The target is alpha-ribazole phosphatase from Eubacteriales.

Target sequence: MELTLIRHFATAGNLEKRYIGTTDEPILPVAEIKKMPRAEIVLTSPMKRCRQTADLLYPEVAQIVWDGFRECDFGAFEGKNYLELTGDLSYQAWIDSGGELPFPGGESKESFCERTWETFERAVEDLMEQKIERAAIVAHGGTLMAVLSAYAVPKLGYYEWSCGNGCGYQVRIFEDRWKTGEKQCKVERKL

Starting minibinder sequence: SRSEEDEFIYEALEVQGERLKKRRERGEDVEEDIVKLVKALQFLYGSSVKVDFEEGKEVVREV

Backbone model:
Amino acid sequence: MELTLIRHFATAGNLEKRYIGTTDEPILPVAEIKKMPRAEIVLTSPMKRCRQTADLLYPEVAQIVWDGFRECDFGAFEGKNYLELTGDLSYQAWIDSGGELPFPGGESKESFCERTWETFERAVEDLMEQKIERAAIVAHGGTLMAVLSAYAVPKLGYYEWSCGNGCGYQVRIFEDRWKTGEKQCKVERKL
Amino acid sequence: SRSEEDEFIYEALEVQGERLKKRRERGEDVEEDIVKLVKALQFLYGSSVKVDFEEGKEVVREV
Repeated sequence: MELTLIRHFATAGNLEKRYIGTTDEPILPVAEIKKMPRAEIVLTSPMKRCRQTADLLYPEVAQIVWDGFRECDFGAFEGKNYLELTGDLSYQAWIDSGGELPFPGGESKESFCERTWETFERAVEDLMEQKIERAAIVAHGGTLMAVLSAYAVPKLGYYEWSCGNGCGYQVRIFEDRWKTGEKQCKVERKL
Repeated sequence: SRSEEDEFIYEALEVQGERLKKRRERGEDVEEDIVKLVKALQFLYGSSVKVDFEEGKEVVREV
């Protein structure tokens, strides 16, 4: 099965380097829509920015919302950028931890990754049951890094999988290997 | 020195990079803290720097 993993198009908050998780912003106008690999079905995060991105990239393909692909809840940092957070003690502690501390009032990296991995495995198995050969997932930067760091071949560090808005990766999943517990996404190209 | 060669790191990390540079000027070892800052920033959005692996060690590279 071919799977295309796509980070949503930029929002105003992304351009201002704001923490946009549960904050449900629309995408900015997109001047050019680049071609993505064809898909029989598109799975999206529930966030407006992902649904709008899927509408632009796959206008005639059925979309299914998967709640577990939503971005990390950044809690007290939602909607703020580093300038507005300068001098905030909780923000500085989070920075000093390398992003390992839970967001105050939000999710931890561990909790976010666990629900993302669980959601991804369920989604892949559901697609295989449907005999889907080509699918797309439109989600977030954190979502893509969580998936690829856990399942991608070659194995790279979590942050090596970062990508820009409207970018992503095309991967291949081998059903026989997946069913025996060898749950891998062979990376074929960066988009 | 190494500090001058690392200037791209501090510039790429803006206000937080300036904070680390000042800590280094006060005699603190900030190498691990630079890696942590890049990781924190890349969790949410890309930057002009990334964490890479060289001989099993985390290093900061220009993108």

All structures and outcomes here are computed predictions, untested by experiment.

## Candidate 1

The binder's first substitutions were E to R at position 14, K to M at 36 and D to H at 52. E14 had formed a salt bridge with target K17 and a hydrogen bond with target Y82. K36 had rested on target S97 and G98, and D52 near the target's like-charged E160.

The predicted grip was looser than before. No reliable docking emerged, leaving the cause unclear.

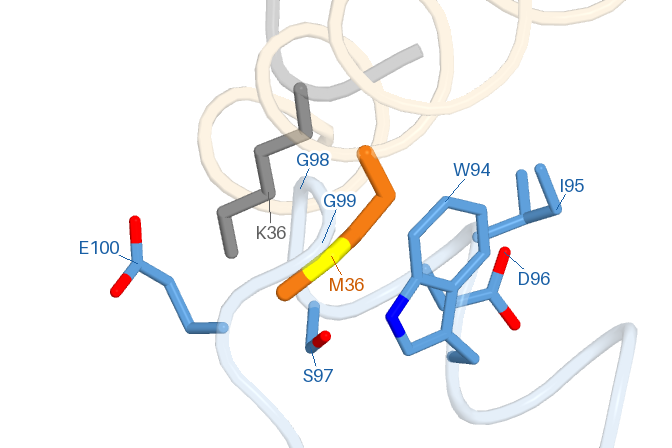
K (gray) to M (orange) at position 36, overlaid on the earlier pose, with target residues including S97 and G98 in blue. Each close-up shows one of several predicted models, with close polar atoms joined by dashes; the description keeps to bonds found in a majority of the models.

## Candidate 2

E to L at position 14 and K to I at 36 again replaced the partners of target K17, Y82, S97 and G98.

Against the starting design, this was predicted to be the weaker binder. Its placement was also uncertain. Both candidates had swapped binder K36 for a hydrophobic residue, a possible shared cause.

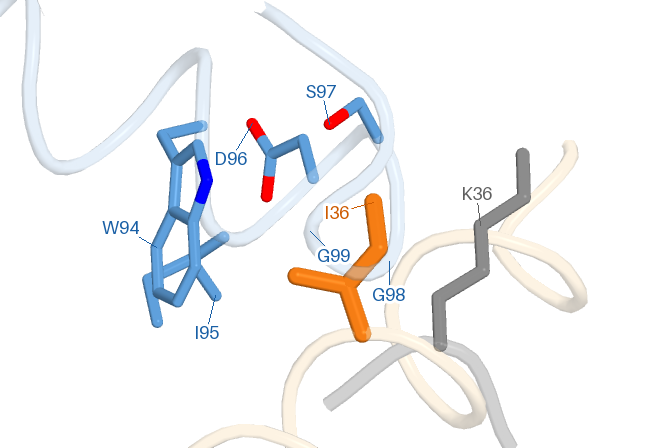
K to I at position 36, overlaid on the earlier pose near target S97 and G98.

## Candidate 3

E to A at position 14 came with R to E at 19 and F to Y at 43. E14 had engaged target K17 and Y82, R19 had hydrogen-bonded to target Q92, and F43 had nestled among target C72, F74, F103 and Y158.

Computed binding was essentially unaltered, and the starting design remained the current lead. A14 still touched target Y82, E19 had no stable partner, and Y43 met target F74, W94, F103, G142 and M145. E14's salt bridge thus looked dispensable, and the pocket apparently accepted another ring.

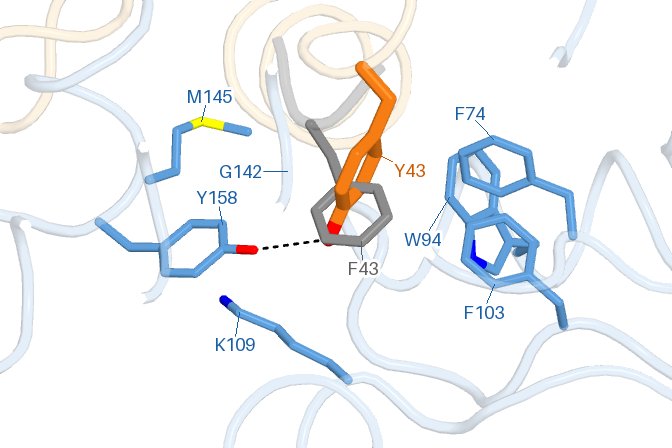
F to Y at position 43, among target F74, W94, F103 and M145.

## Candidate 4

In the binder's second helix, L to F at position 37 altered a contact with target I95, and F to K at 43 replaced the ring lying against target F74 and F103.

I'd call this a predicted loser for binding. It could not be placed with confidence, but burying a charge among aromatics would plausibly be costly.

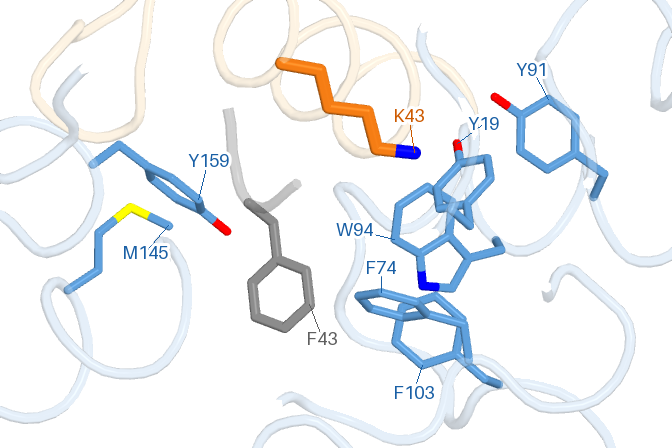
F to K at position 43, overlaid on the earlier pose among target F74, W94 and F103.

## Candidate 5

G to Q at position 46 and S to V at 47 changed two binder loop residues that had no lasting target contact.

The modelled grip tightened, making this the current lead. The binder shifted, with Q46 hydrogen-bonding to target R7 and E71 and lying against G141 and M145, while V47 grazed target Y159 and S162. Binder E11 gained a hydrogen bond to target Y82, though R19 lost its bond to target Q92. Glutamine's reach and polar tip may have supplied the gain, but it was not tried alone.

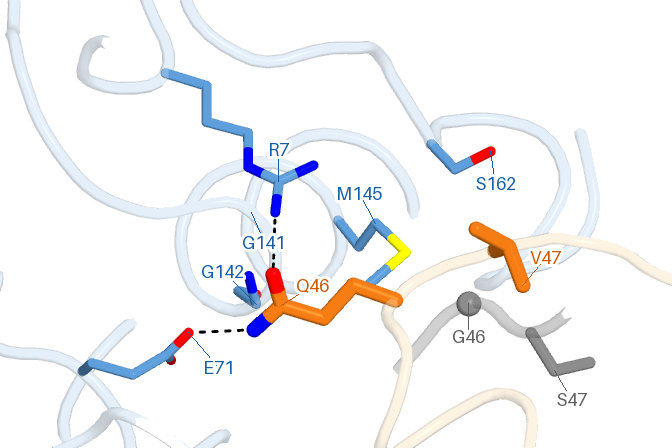
G to Q at position 46 and S to V at 47 near target R7, E71 and S162, with the old binder overlaid on the new pose.

## Candidate 6

This combined A to L at position 12, Q to I at 42 and L to A at 44. A12 had touched target Y82, Q42 target Y159, and L44 the target's aromatic cluster of Y19, F74, Y91, W94 and F103.

Versus the current lead, it was predicted to bind far more weakly. No dependable pose resulted, so crowding at 12 or a cavity at 44 remained guesses.

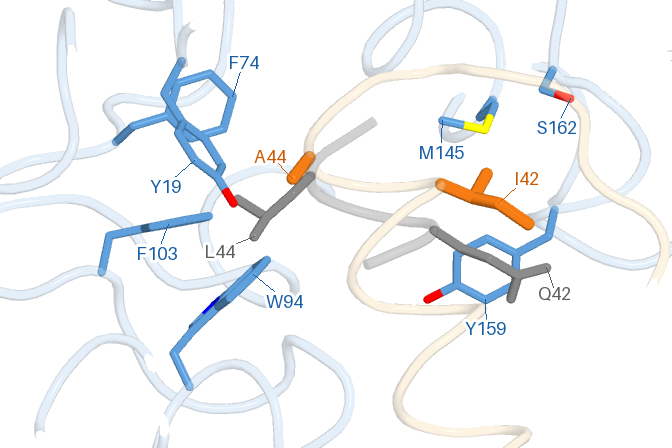
L to A at position 44 and Q to I at 42, with target Y19, W94 and Y159.

## Candidate 7

L to H at position 44 changed the same contact with the aromatic cluster, and V to L at 47 a residue skimming target Y159 and S162.

Computed binding was weaker. H44 kept only target Y19 and F74, L47 brushed target Y159, and binder Q16 traded its hydrogen bond to target Q92 for one to the Y82 backbone. In this setting, histidine may have surrendered packing without compensation.

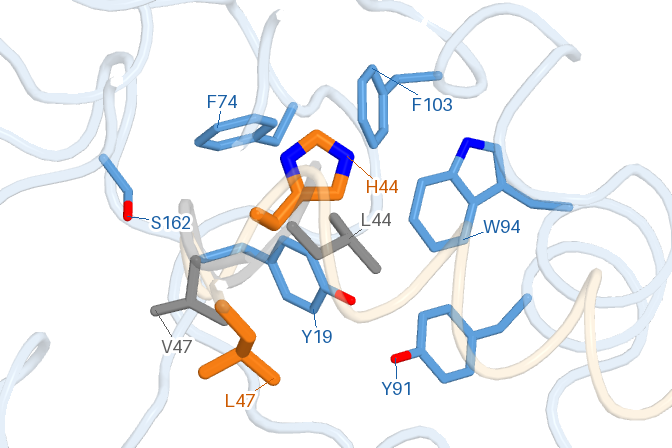
L to H at position 44 and V to L at 47, with target Y19, F74 and S162.

## Candidate 8

V to M at position 15 replaced a glancing contact with target Y82 and T86, while Q to V at 42 replaced a neighbour of target Y159.

I'd call this a heavy loser for predicted binding. Without a trustworthy pose, contacts could not explain it.

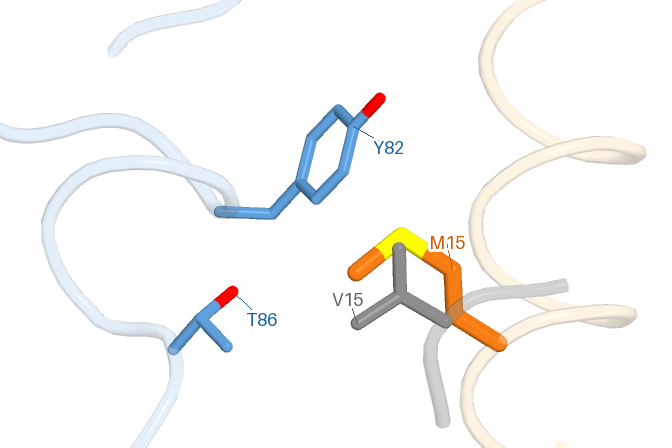
V to M at position 15, beside target Y82 and T86.

## Candidate 9

L to A at position 37 accompanied Y to F at 45. L37 had only grazed target I95, and Y45 had leaned on target K17 and Y19.

The predicted grip was tighter, and this became the current lead. A37 still grazed target I95, and F45 sat against target Y19 and Y82. Binder L41 gained contact with target I95, and K36 with target D96. Trimming both side chains perhaps let the helix settle closer.

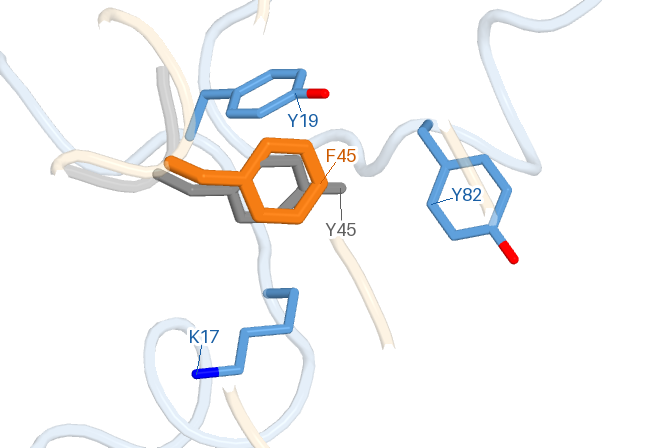
Y to F at position 45, with target K17, Y19 and Y82.

## Candidate 10

Q to I at position 42 and F to L at 45 changed the residues lying, respectively, on target Y159 and on target Y19 and Y82.

Beside the current lead, this was modelled as much the weaker binder. I42 retained its partner, but L45 only brushed target K17 and Y19, suggesting that leucine could not replace the ring's broad face.

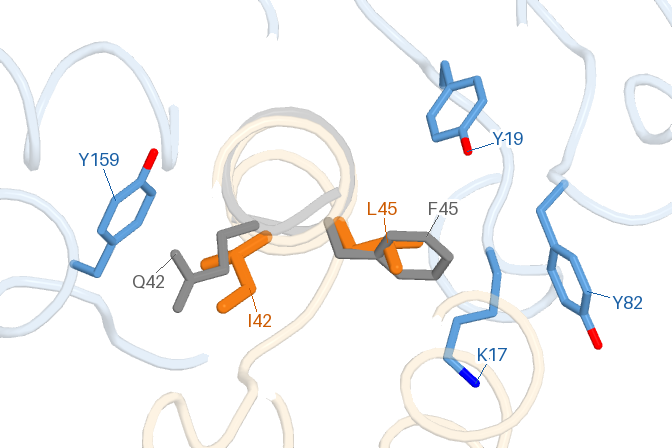
F to L at position 45 and Q to I at 42, with target Y19, Y82 and Y159.

## Candidate 11

The first helix received E to R at position 5 and A to G at 12. E5 had made a salt bridge with target K17, and A12 had rested on target Y82.

Computed binding was far weaker. R5 still touched target K17 but brought positive charge near target R7, and G12 scarcely reached target Y82. Repulsion and glycine's poor helix propensity could both have contributed.

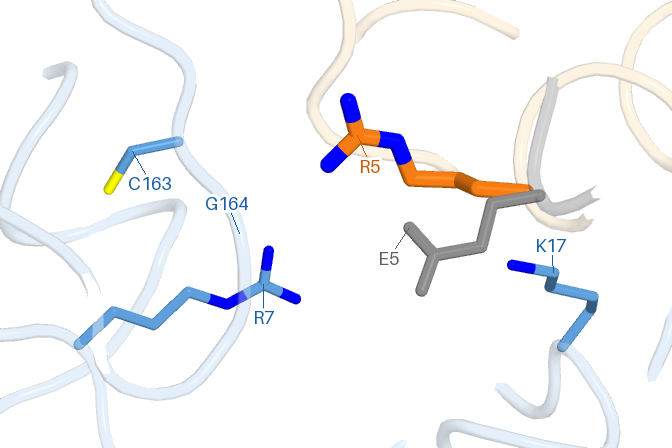
E to R at position 5, near target R7 and K17.

## Candidate 12

F to A at position 8 joined Q to I at 42 and L to A at 44. Their respective target partners had been K17, Y159 and the aromatic cluster.

I'd call this a predicted loser by a wide margin. A8 and I42 kept their partners, but A44 reached only target Y19 and W94, probably leaving the cluster underfilled.

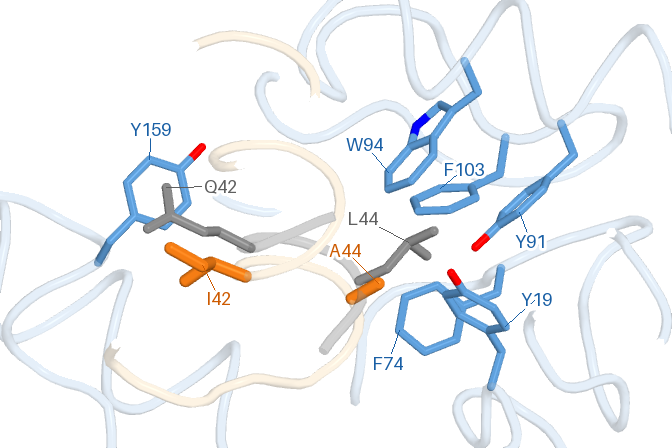
L to A at position 44 and Q to I at 42, with target Y19, F74, W94 and Y159.

## Candidate 13

Q to Y at position 16 came with V to M at 47. Q16 had hydrogen-bonded to target Q92 and touched I95, while V47 had skimmed target Y159 and S162.

The modelled grip tightened, giving a new current lead. Y16 spread across target Y82, L85, T86, Y91, Q92 and I95, hydrogen-bonding to the backbone of Y82 and T86 and, through its own backbone, to Q92. M47 remained peripheral, so tyrosine's ring and hydroxyl seemed the likelier explanation, although the substitutions were not separated.

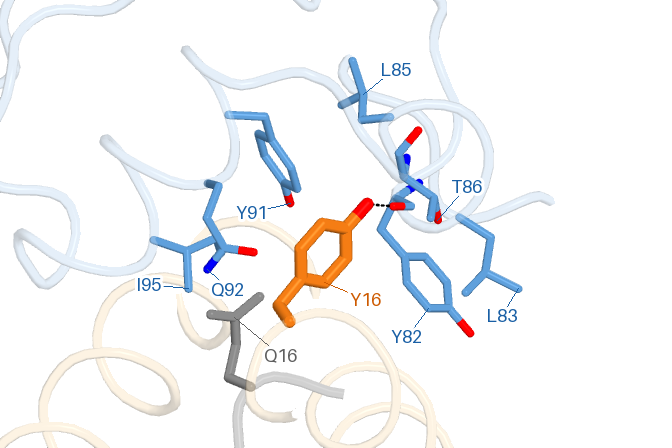
Q to Y at position 16, among target Y82, T86, Y91, Q92 and I95.

## Candidate 14

This combined E to P at position 5, Q to I at 46 and S to T at 48. E5 had paired with target K17, Q46 had contacted target R7, G141 and S162, and S48 target Y159 and E160.

Against the current lead, it was expected to be the weaker binder. P5 and T48 had no stable partners, and I46 touched only target C163. Losing the salt bridge and the loop's earlier contacts offered a plausible reason.

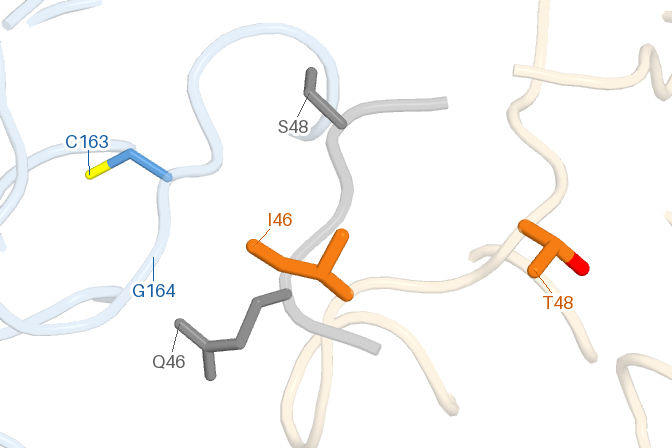
Q to I at position 46 and S to T at 48 near target C163 and G164, with the old binder overlaid on the new pose.

## Candidate 15

F to G at position 8 removed a ring resting on target K17, and S to P at 48 changed a contact with target Y159 and E160.

Computed binding was weaker. G8 only grazed target K17 and Y82, P48 kept just target Y159, and binder Y16 lost packing against target L85 and T86. A looser helix or a constrained loop might have been responsible.

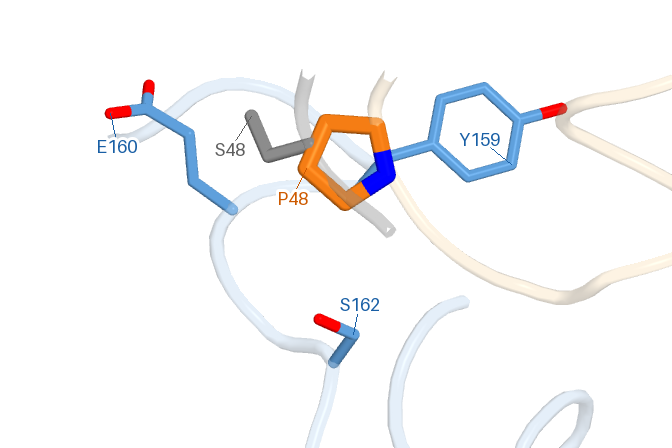
S to P at position 48, with target Y159, E160 and S162.

## Candidate 16

E to P at position 4 and I to F at 9 accompanied L to H at 44. The first two sites had lacked stable target contacts, while L44 by now lay against target K17, Y19 and Y82.

I'd call this a predicted winner, and it became the current lead. P4 and F9 found no lasting partners, but H44 hydrogen-bonded to the backbone of target K17 and touched Y19. That bond, absent in candidate 7, suggested that histidine suited the altered surroundings, though the other substitutions may have helped indirectly.

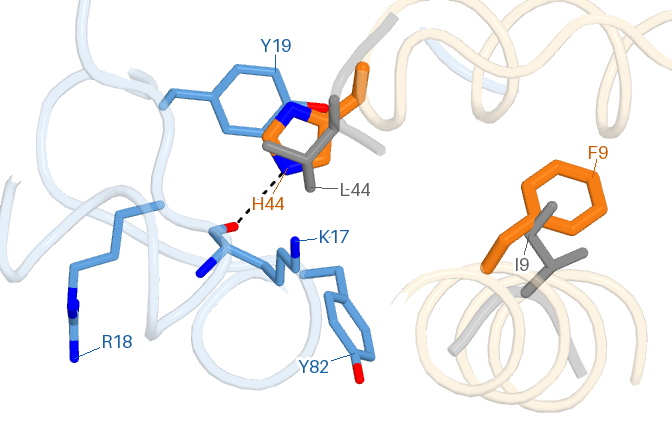
L to H at position 44 and I to F at 9, with target K17, R18, Y19 and Y82.

## The final design

Candidate 16 was the best overall, predicted to bind far better than the start. It also carried the substitutions of candidates 5, 9 and 13.

Final sequence: SRSPEDEFFYEALEVYGERLKKRRERGEDVEEDIVKAVKALQFHFQMSVKVDFEEGKEVVREV

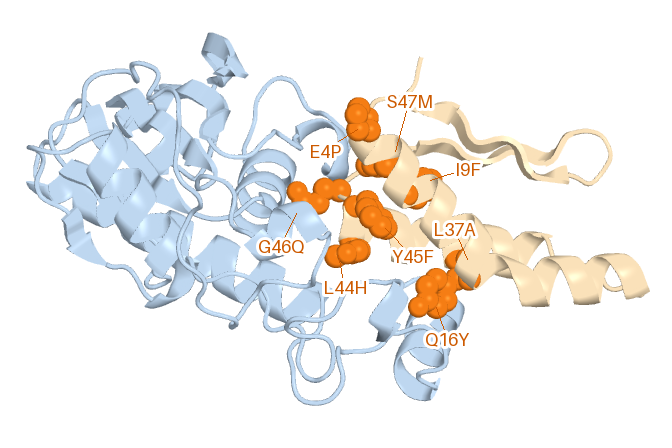
The final complex, with the target pale blue, the binder pale orange and side chains differing from the start as orange spheres.

Since substitutions always came in groups, preferences at single positions remained inferences. On the binder's first helix, the predictions favored an acid at 5 for target K17, a ring at 8, alanine at 12 against target Y82, and tyrosine at 16 for both packing and hydrogen bonds.

On the second helix and loop, they favored a small residue at 37, aromatics at 43 and 45, and glutamine at 42 and 46, beside target Y159 and G141 respectively. Position 44 depended on context, suiting leucine within the aromatic cluster and histidine when it could reach the target's backbone.

The predictions disfavored candidates with positive charge at binder position 5 or 43, hydrophobic replacements at 36, glycine at 8 or 12, alanine at 44, or beta-branched residues at 42 or 46.